# Fitting a nanobody to an XRE family transcriptional regulator

The lone tryptophan of this XRE family transcriptional regulator sits in a helix, with both greasy and charged side chains nearby.

Target sequence: MNSKKLTAEELTEKQEKVKAWLHILDKIYGVKMNVFSKAIGIHNQNLHNFRKGKRGLTEEKTILLEKVIVLKYGRLLMLEDREYESISK

Starting nanobody: QVQLQESGGGLVQAGGSLRLSCAASAAINDNYLMGWYRQAPGKERAAAAAALGEDQTVAADSVKGRFTISRDNAKNTVYLQMNSLKPEDTAVYYCAARDLYRPGYQYWGQGTQVTVSS

A model of the two together, with the target as the first chain:
Amino acid sequence: MNSKKLTAEELTEKQEKVKAWLHILDKIYGVKMNVFSKAIGIHNQNLHNFRKGKRGLTEEKTILLEKVIVLKYGRLLMLEDREYESISK
Amino acid sequence: QVQLQESGGGLVQAGGSLRLSCAASAAINDNYLMGWYRQAPGKERAAAAAALGEDQTVAADSVKGRFTISRDNAKNTVYLQMNSLKPEDTAVYYCAARDLYRPGYQYWGQGTQVTVSS
């Protein structure tokens, strides 16, 4: 319901946070990225390009992606301190 | 430097409640994911609950419905409300601040003991 528009800086910060979460889910937990592209209604290539920094997502898609990640995988993300130690610092 | 101080631990009977507090420096609430982790004797430290953003929280399945994380931004304090406690919840509870932008960078409190008797 809260539809306050993000500033460009706020949107960029959220996008970098979401990309970091996707990296962890992909590389540590083996979650397939097409789960997220399907959930937010974008093509797989657009999500791939977003993750590589080649394009952005709209504010709407960014917020939806954040919410999907938290809802479905927040419990994995909260475990990441042990995974950091086993991967690298 | 980030400093975290837990308080509120103690001895409680099974079925009881306890509220843990974690006071953090002002910078920690703006830039870090705040969470509660616990380590029972002989076990690896495990996540209990986390605040993943300004208004999003998660809890481990083992405590979901019983533990609630919350925050008071004015006081830079994070709380863990622990209800319906079980002997299995006996552990040292740690508050942690994990850098949202630099995975692997995190700060830990010294821990507070929670002991749940049957």

All structures and outcomes here are computed, and none is confirmed by experiment. Numbering runs sequentially along each chain, without an antibody scheme. Each design is compared with the parent, meaning the best design so far.

## CDR2 and CDR3

The first change is Gln56Tyr in CDR2, where the starting nanobody has no reliable placement from which to read contacts. It renders the binder less potent in predicted binding. The placement stays uncertain, offering no explanation, and Gln56 is kept.

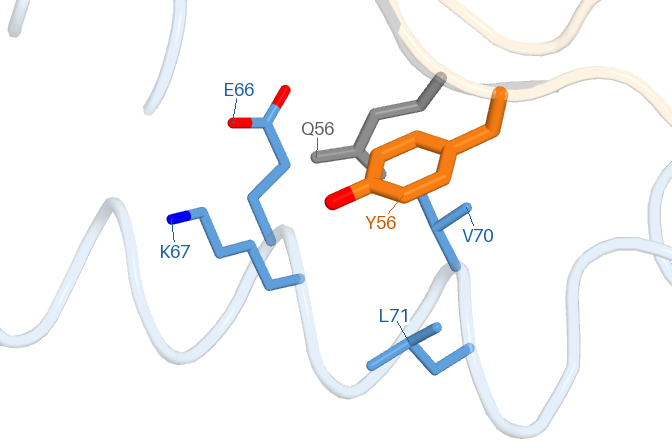
Gln56Tyr, with the old side chain gray, the new one orange, and target Glu66, Lys67, Val70 and Leu71 blue. In every panel, a dashed line is a polar contact in that particular model; the discussion ignores those that don't recur across predictions.

Leu100Pro changes a CDR3 residue whose contacts are likewise unknown. The modelled interaction benefits, and this becomes the parent. The nanobody now docks with Pro100 against target Ala20 and Ile24, perhaps because proline stiffens the loop while offering a compact nonpolar surface.

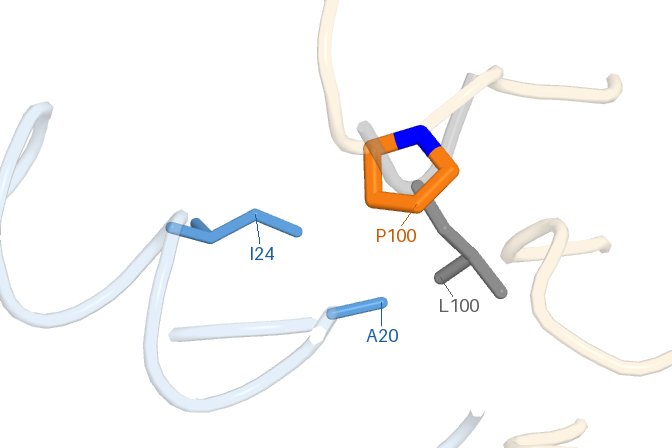
Leu100Pro beside target Ala20 and Ile24, with the old binder overlaid on the new pose.

Arg98Lys replaces a CDR3 arginine that forms a salt bridge with target Asp81. Binding-wise, the variant is predicted to improve, and it is carried forward. Lys98 trades the bridge for contact with target Ile24, so its slimmer chain may fit better.

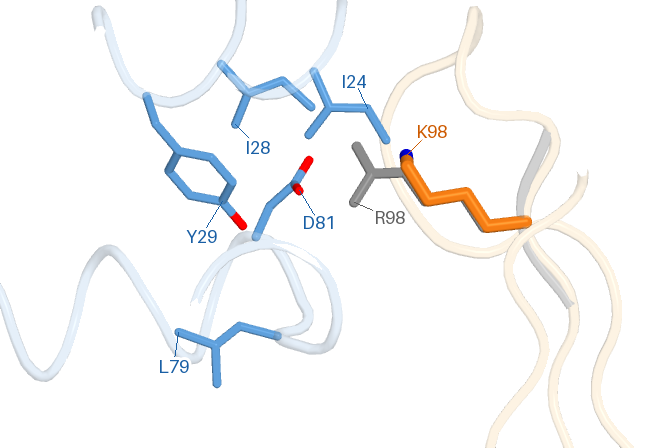
Arg98Lys among target Ile24, Ile28, Leu79 and Asp81.

## Around the target's tryptophan and lysines

Leu52Asp/Glu54Ser/Tyr101Arg spans two loops. In CDR2, Leu52 rests on target Trp21 and Leu77, while Glu54 has no consistent partner. In CDR3, Tyr101 lies against target Ala20 and His23 and hydrogen-bonds to that alanine's backbone. Expected binding after these changes is sharply reduced. No dependable docking remains; putting a charge against nonpolar residues is one plausible cause.

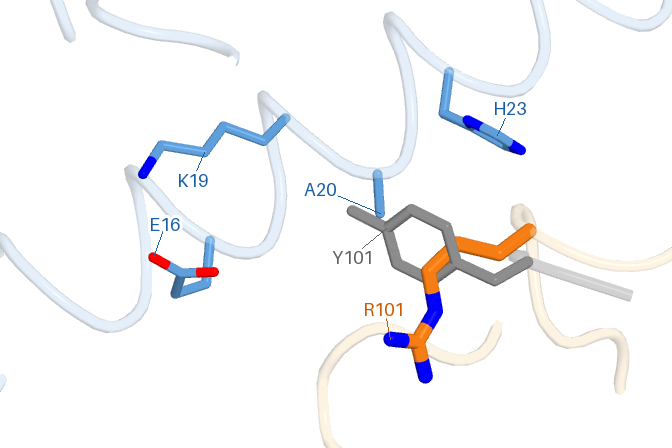
Tyr101Arg overlaid on the parent's pose, near target Lys19, Ala20 and His23.

Asp55Ala removes a CDR2 carboxylate that pairs with target Lys14 and Lys17 but also lies near target Glu66. The variant is predicted to bind far worse. It has no settled position, suggesting that attraction to the lysines outweighs repulsion from the glutamate.

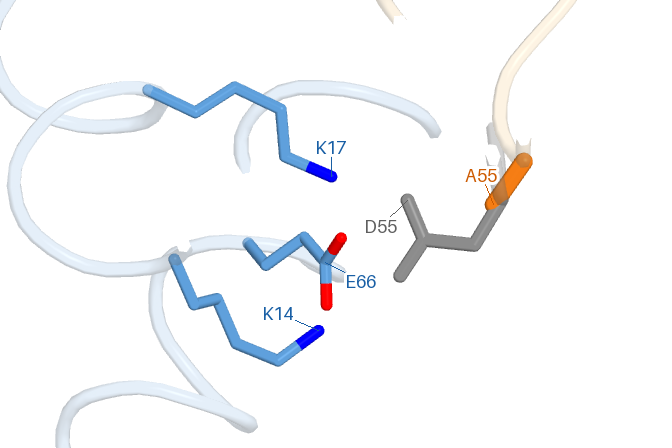
Asp55Ala with target Lys14, Lys17 and Glu66.

Leu52Val shortens the CDR2 side chain touching target Trp21 and Leu77. This renders the binder much less potent in modelled binding. The docking becomes uncertain, so being greasy seems insufficient here without leucine's reach or shape.

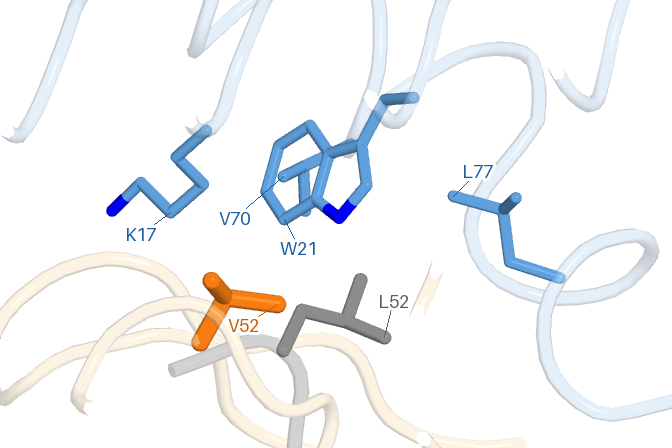
Leu52Val with target Trp21, Val70 and Leu77.

Leu33Ser alters the CDR1 residue lying against target Ile24 and Leu77. The predicted interaction suffers badly. No clear binding mode survives, plausibly because a small polar serine cannot cover that nonpolar patch.

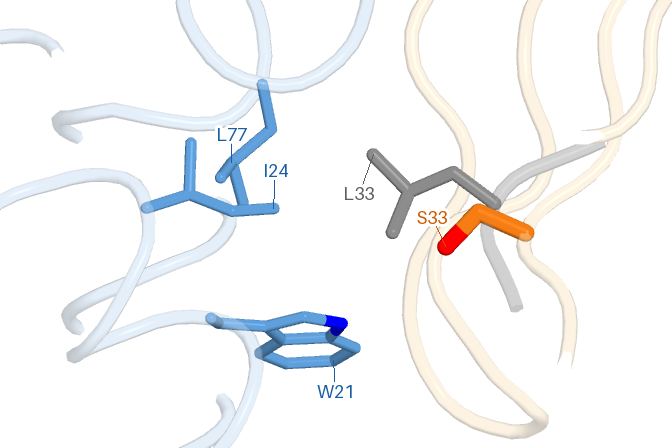
Leu33Ser overlaid on the parent's pose, near target Trp21, Ile24 and Leu77.

Leu33Trp/Val58Glu/Ala59Gln changes the same leucine along with CDR2, where Val58 contacts target Gly74, Arg75 and Met78, and Ala59 grazes the latter two. Binding-wise, the variant is severely impaired in the prediction. It cannot be placed reliably; tryptophan's bulk or glutamate's charge could be responsible.

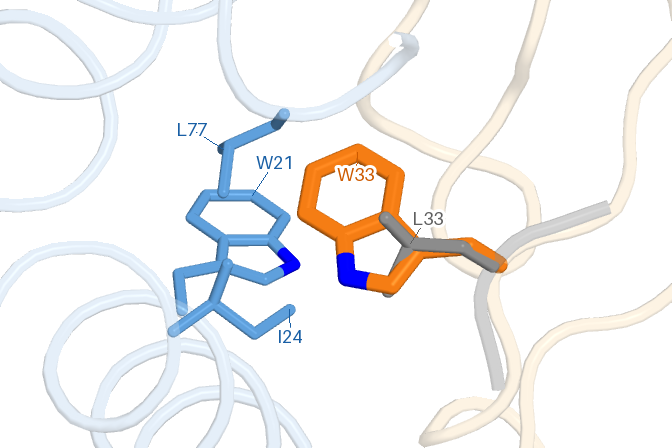
Leu33Trp overlaid on the parent's pose, near target Trp21, Ile24 and Leu77.

## Across the target's helices and acidic loop

In Gln56His/Lys98Ile/Tyr101Gln, the outgoing glutamine touches target Trp21, Glu66 and Val70, the lysine meets target Ile24, and the tyrosine covers target Ala20 and His23. The variant is expected to bind far worse. Without a trustworthy complex, the loss cannot be traced to any one change.

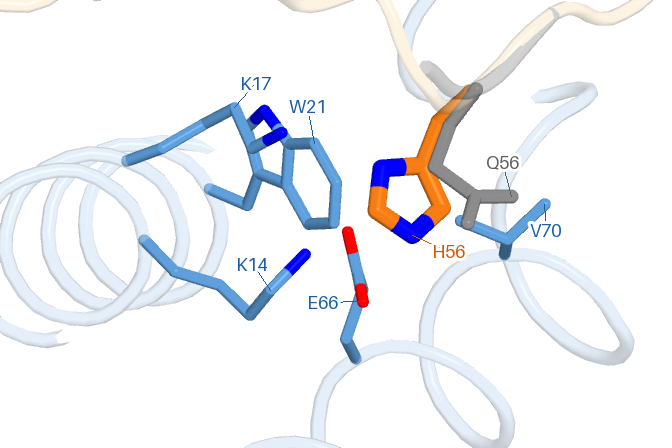
Gln56His overlaid on the parent's pose, near target Trp21, Glu66 and Val70.

Asp30Gln/Thr57Val/Pro100Thr involves all three loops. CDR1's Asp30 pairs with target Lys17, CDR2's Thr57 brushes target Val70, and CDR3's Pro100 sits on target Ala20 and Ile24. The combination renders predicted binding much weaker. Docking is again unresolved, which would fit a role for proline's rigidity, though this design cannot isolate it.

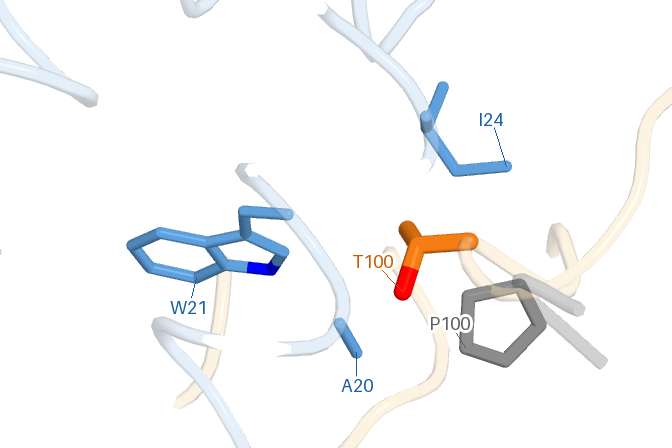
Pro100Thr with target Ala20, Trp21 and Ile24.

Gly104Leu adds a side chain where the CDR3 backbone hydrogen-bonds to target Asp81. The computed interaction suffers greatly. Leu104 only skims that aspartate, and the nanobody shifts, possibly to make room. It gains contacts with target Arg75 and Ile28 but loses others with target Ile24, Glu80 and Glu83.

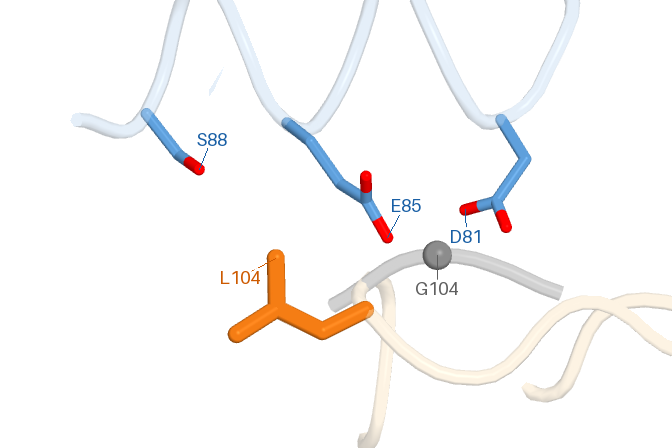
Gly104Leu with target Asp81, Glu85 and Ser88.

Asn31Ser/Leu33Val/Leu52Val trims a CDR1 asparagine touching target Lys17, plus the leucines covering target Trp21, Ile24 and Leu77. Predicted binding afterward is greatly reduced. No convincing arrangement emerges, and Leu52Val, which did the same alone, may be explanation enough.

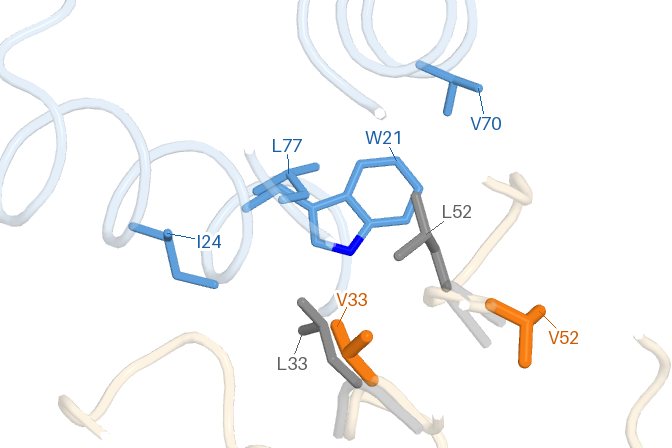
Leu52Val and Leu33Val overlaid on the parent's pose, near target Trp21, Ile24, Val70 and Leu77.

Leu33Ile/Val58Ala/Tyr101Phe alters the leucine on target Ile24 and Leu77, the valine on target Gly74, Arg75 and Met78, and the tyrosine on target Ala20 and His23. The variant binds far worse in the model. Ile33 retains only target Leu77, and Ala58 only target Gly74. Phe101 keeps the ring contacts without the hydrogen bond, and links to target Lys17 and Glu83 disappear elsewhere. These losses may add up.

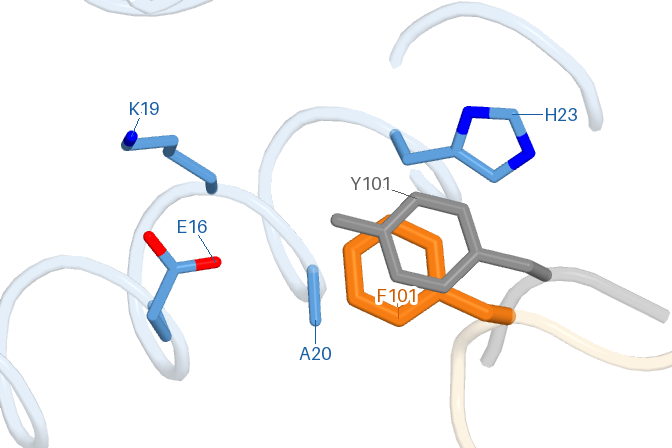
Tyr101Phe with target Lys19, Ala20 and His23.

Asp30Lys/Pro103Val/Gly104Ala reverses the charge paired with target Lys17 and alters CDR3, where Pro103 grazes target Asp81 and Gly104 hydrogen-bonds to it. The predicted interaction benefits greatly, making this the parent. Val103 lies against target Ile28 and Asp81, Lys30 just reaches target Glu13, and Ala104 has no lasting contact.

Elsewhere, binder Asn31 gains a hydrogen bond to the backbone of target Glu13. Binder Leu52 swaps target Leu77 for Val70 and bonds through its backbone to target Lys17, while some packing on target Ile24 and Glu80 is lost. Valine's nonpolar contact may help, but the credit belongs to the set.

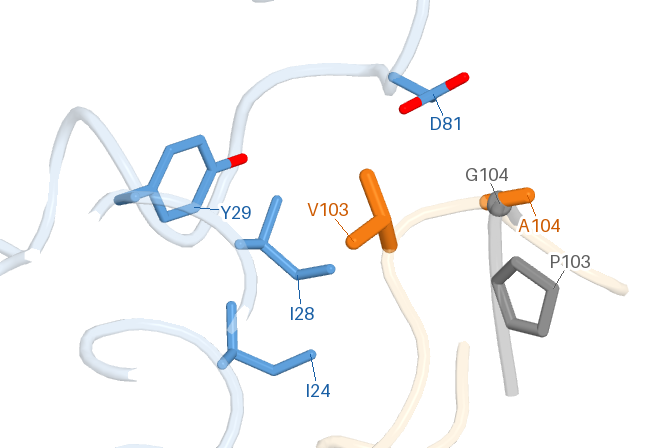
Pro103Val and Gly104Ala near target Ile28 and Asp81, with the old binder overlaid on the new pose.

## The nonpolar patch and its rim

In Ala50Val/Arg102His/Tyr105Leu, CDR2's Ala50 starts against target Met78. In CDR3, Arg102 brushes target Ile24, and Tyr105 rests on target Glu80 while hydrogen-bonding to the backbone of target Met78. Binding-wise, the variant is predicted to be heavily impaired. The replacements keep similar packing, but Leu105 lacks the hydrogen bond, a possible cause. Binder Leu33 and Leu52 also lose contacts with target Leu77 and Lys17, respectively.

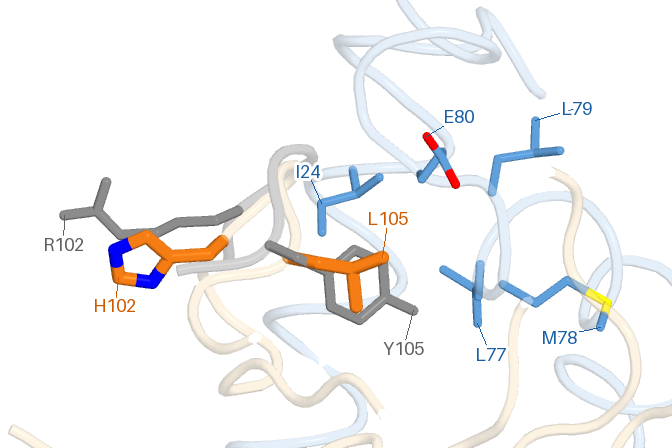
Tyr105Leu and Arg102His with target Ile24, Met78 and Glu80.

Leu33Ile now comes alone, at a leucine touching target Leu77. Modelled binding after this change is improved, and it is kept. Ile33 holds the same contact, while binder Leu52 regains target Leu77, giving up its backbone bond to target Lys17, and binder Gln56 meets target Trp21. Isoleucine's branching may help its neighbours settle.

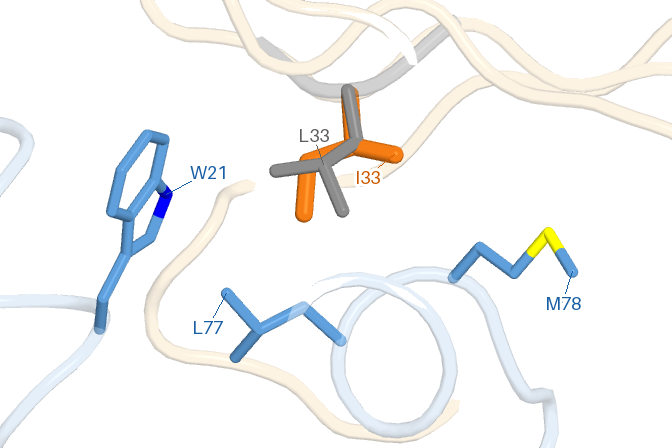
Leu33Ile with target Trp21, Leu77 and Met78.

Tyr101Trp enlarges the CDR3 ring on target Ala20 and His23. The variant is predicted to bind about equally, so the parent stays. Trp101 also reaches target Lys19, but the extra surface apparently adds little.

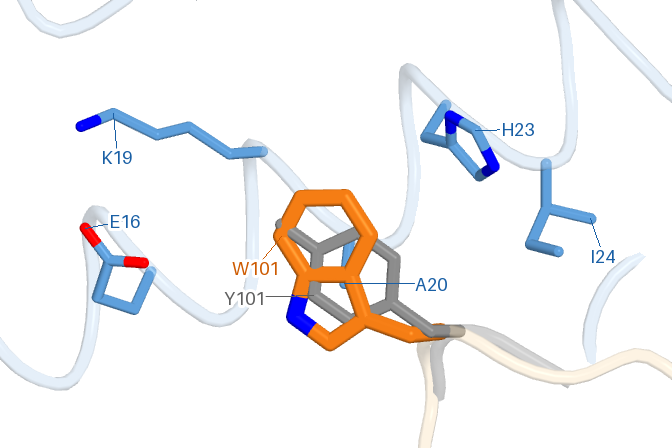
Tyr101Trp with target Lys19, Ala20 and His23.

Gly53Gln extends a CDR2 residue in light contact with target Lys17. It renders the binder far less potent in computed binding. Gln53 lies along that lysine and hydrogen-bonds to it, but binder Asp55 loses its salt bridges and binder Gln56 leaves target Trp21. The new contact seems to displace more valuable ones.

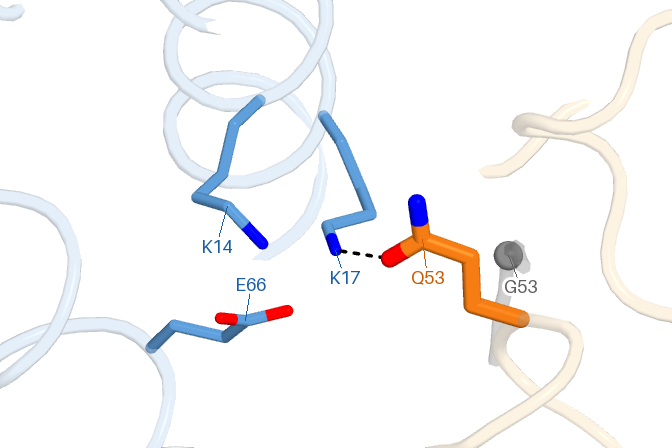
Gly53Gln with target Lys14, Lys17 and Glu66.

## The whole interface

The best design overall carries Asp30Lys/Leu33Ile/Arg98Lys/Leu100Pro/Pro103Val/Gly104Ala. It has a confidently modelled interface and is predicted to bind far better than the start.

Final sequence: QVQLQESGGGLVQAGGSLRLSCAASAAINKNYIMGWYRQAPGKERAAAAAALGEDQTVAADSVKGRFTISRDNAKNTVYLQMNSLKPEDTAVYYCAAKDPYRVAYQYWGQGTQVTVSS

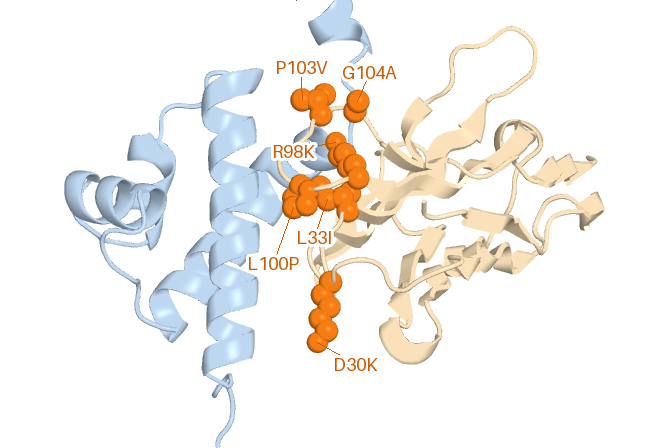
The final complex, with the target pale blue, the binder pale orange, and side chains that differ from the start as orange spheres.

The predictions favor a nonpolar centre, with binder Ile33 and Leu52 covering target Leu77 and Leu52 also reaching target Trp21. Beside them, binder Gln56 meets target Val70, and binder Val58 meets target Met78. Complementary charges surround this centre, notably binder Asp55 against target Lys14 and Lys17. Framework Arg45 and Asp61 pair with target Glu80 and Arg75, though neither is varied here.

In CDR3, they favor Lys98, which ends up bonding to the target backbone at Leu77 and Leu79, along with Pro100 and either tyrosine or tryptophan at 101. Support for binder Lys30, Val58, Val103, Ala104 and Tyr105 comes only from combined changes. On the binder, the predictions argue against serine at 33, shortening Leu52, removing the charge at 55, or placing long side chains at 53 or 104.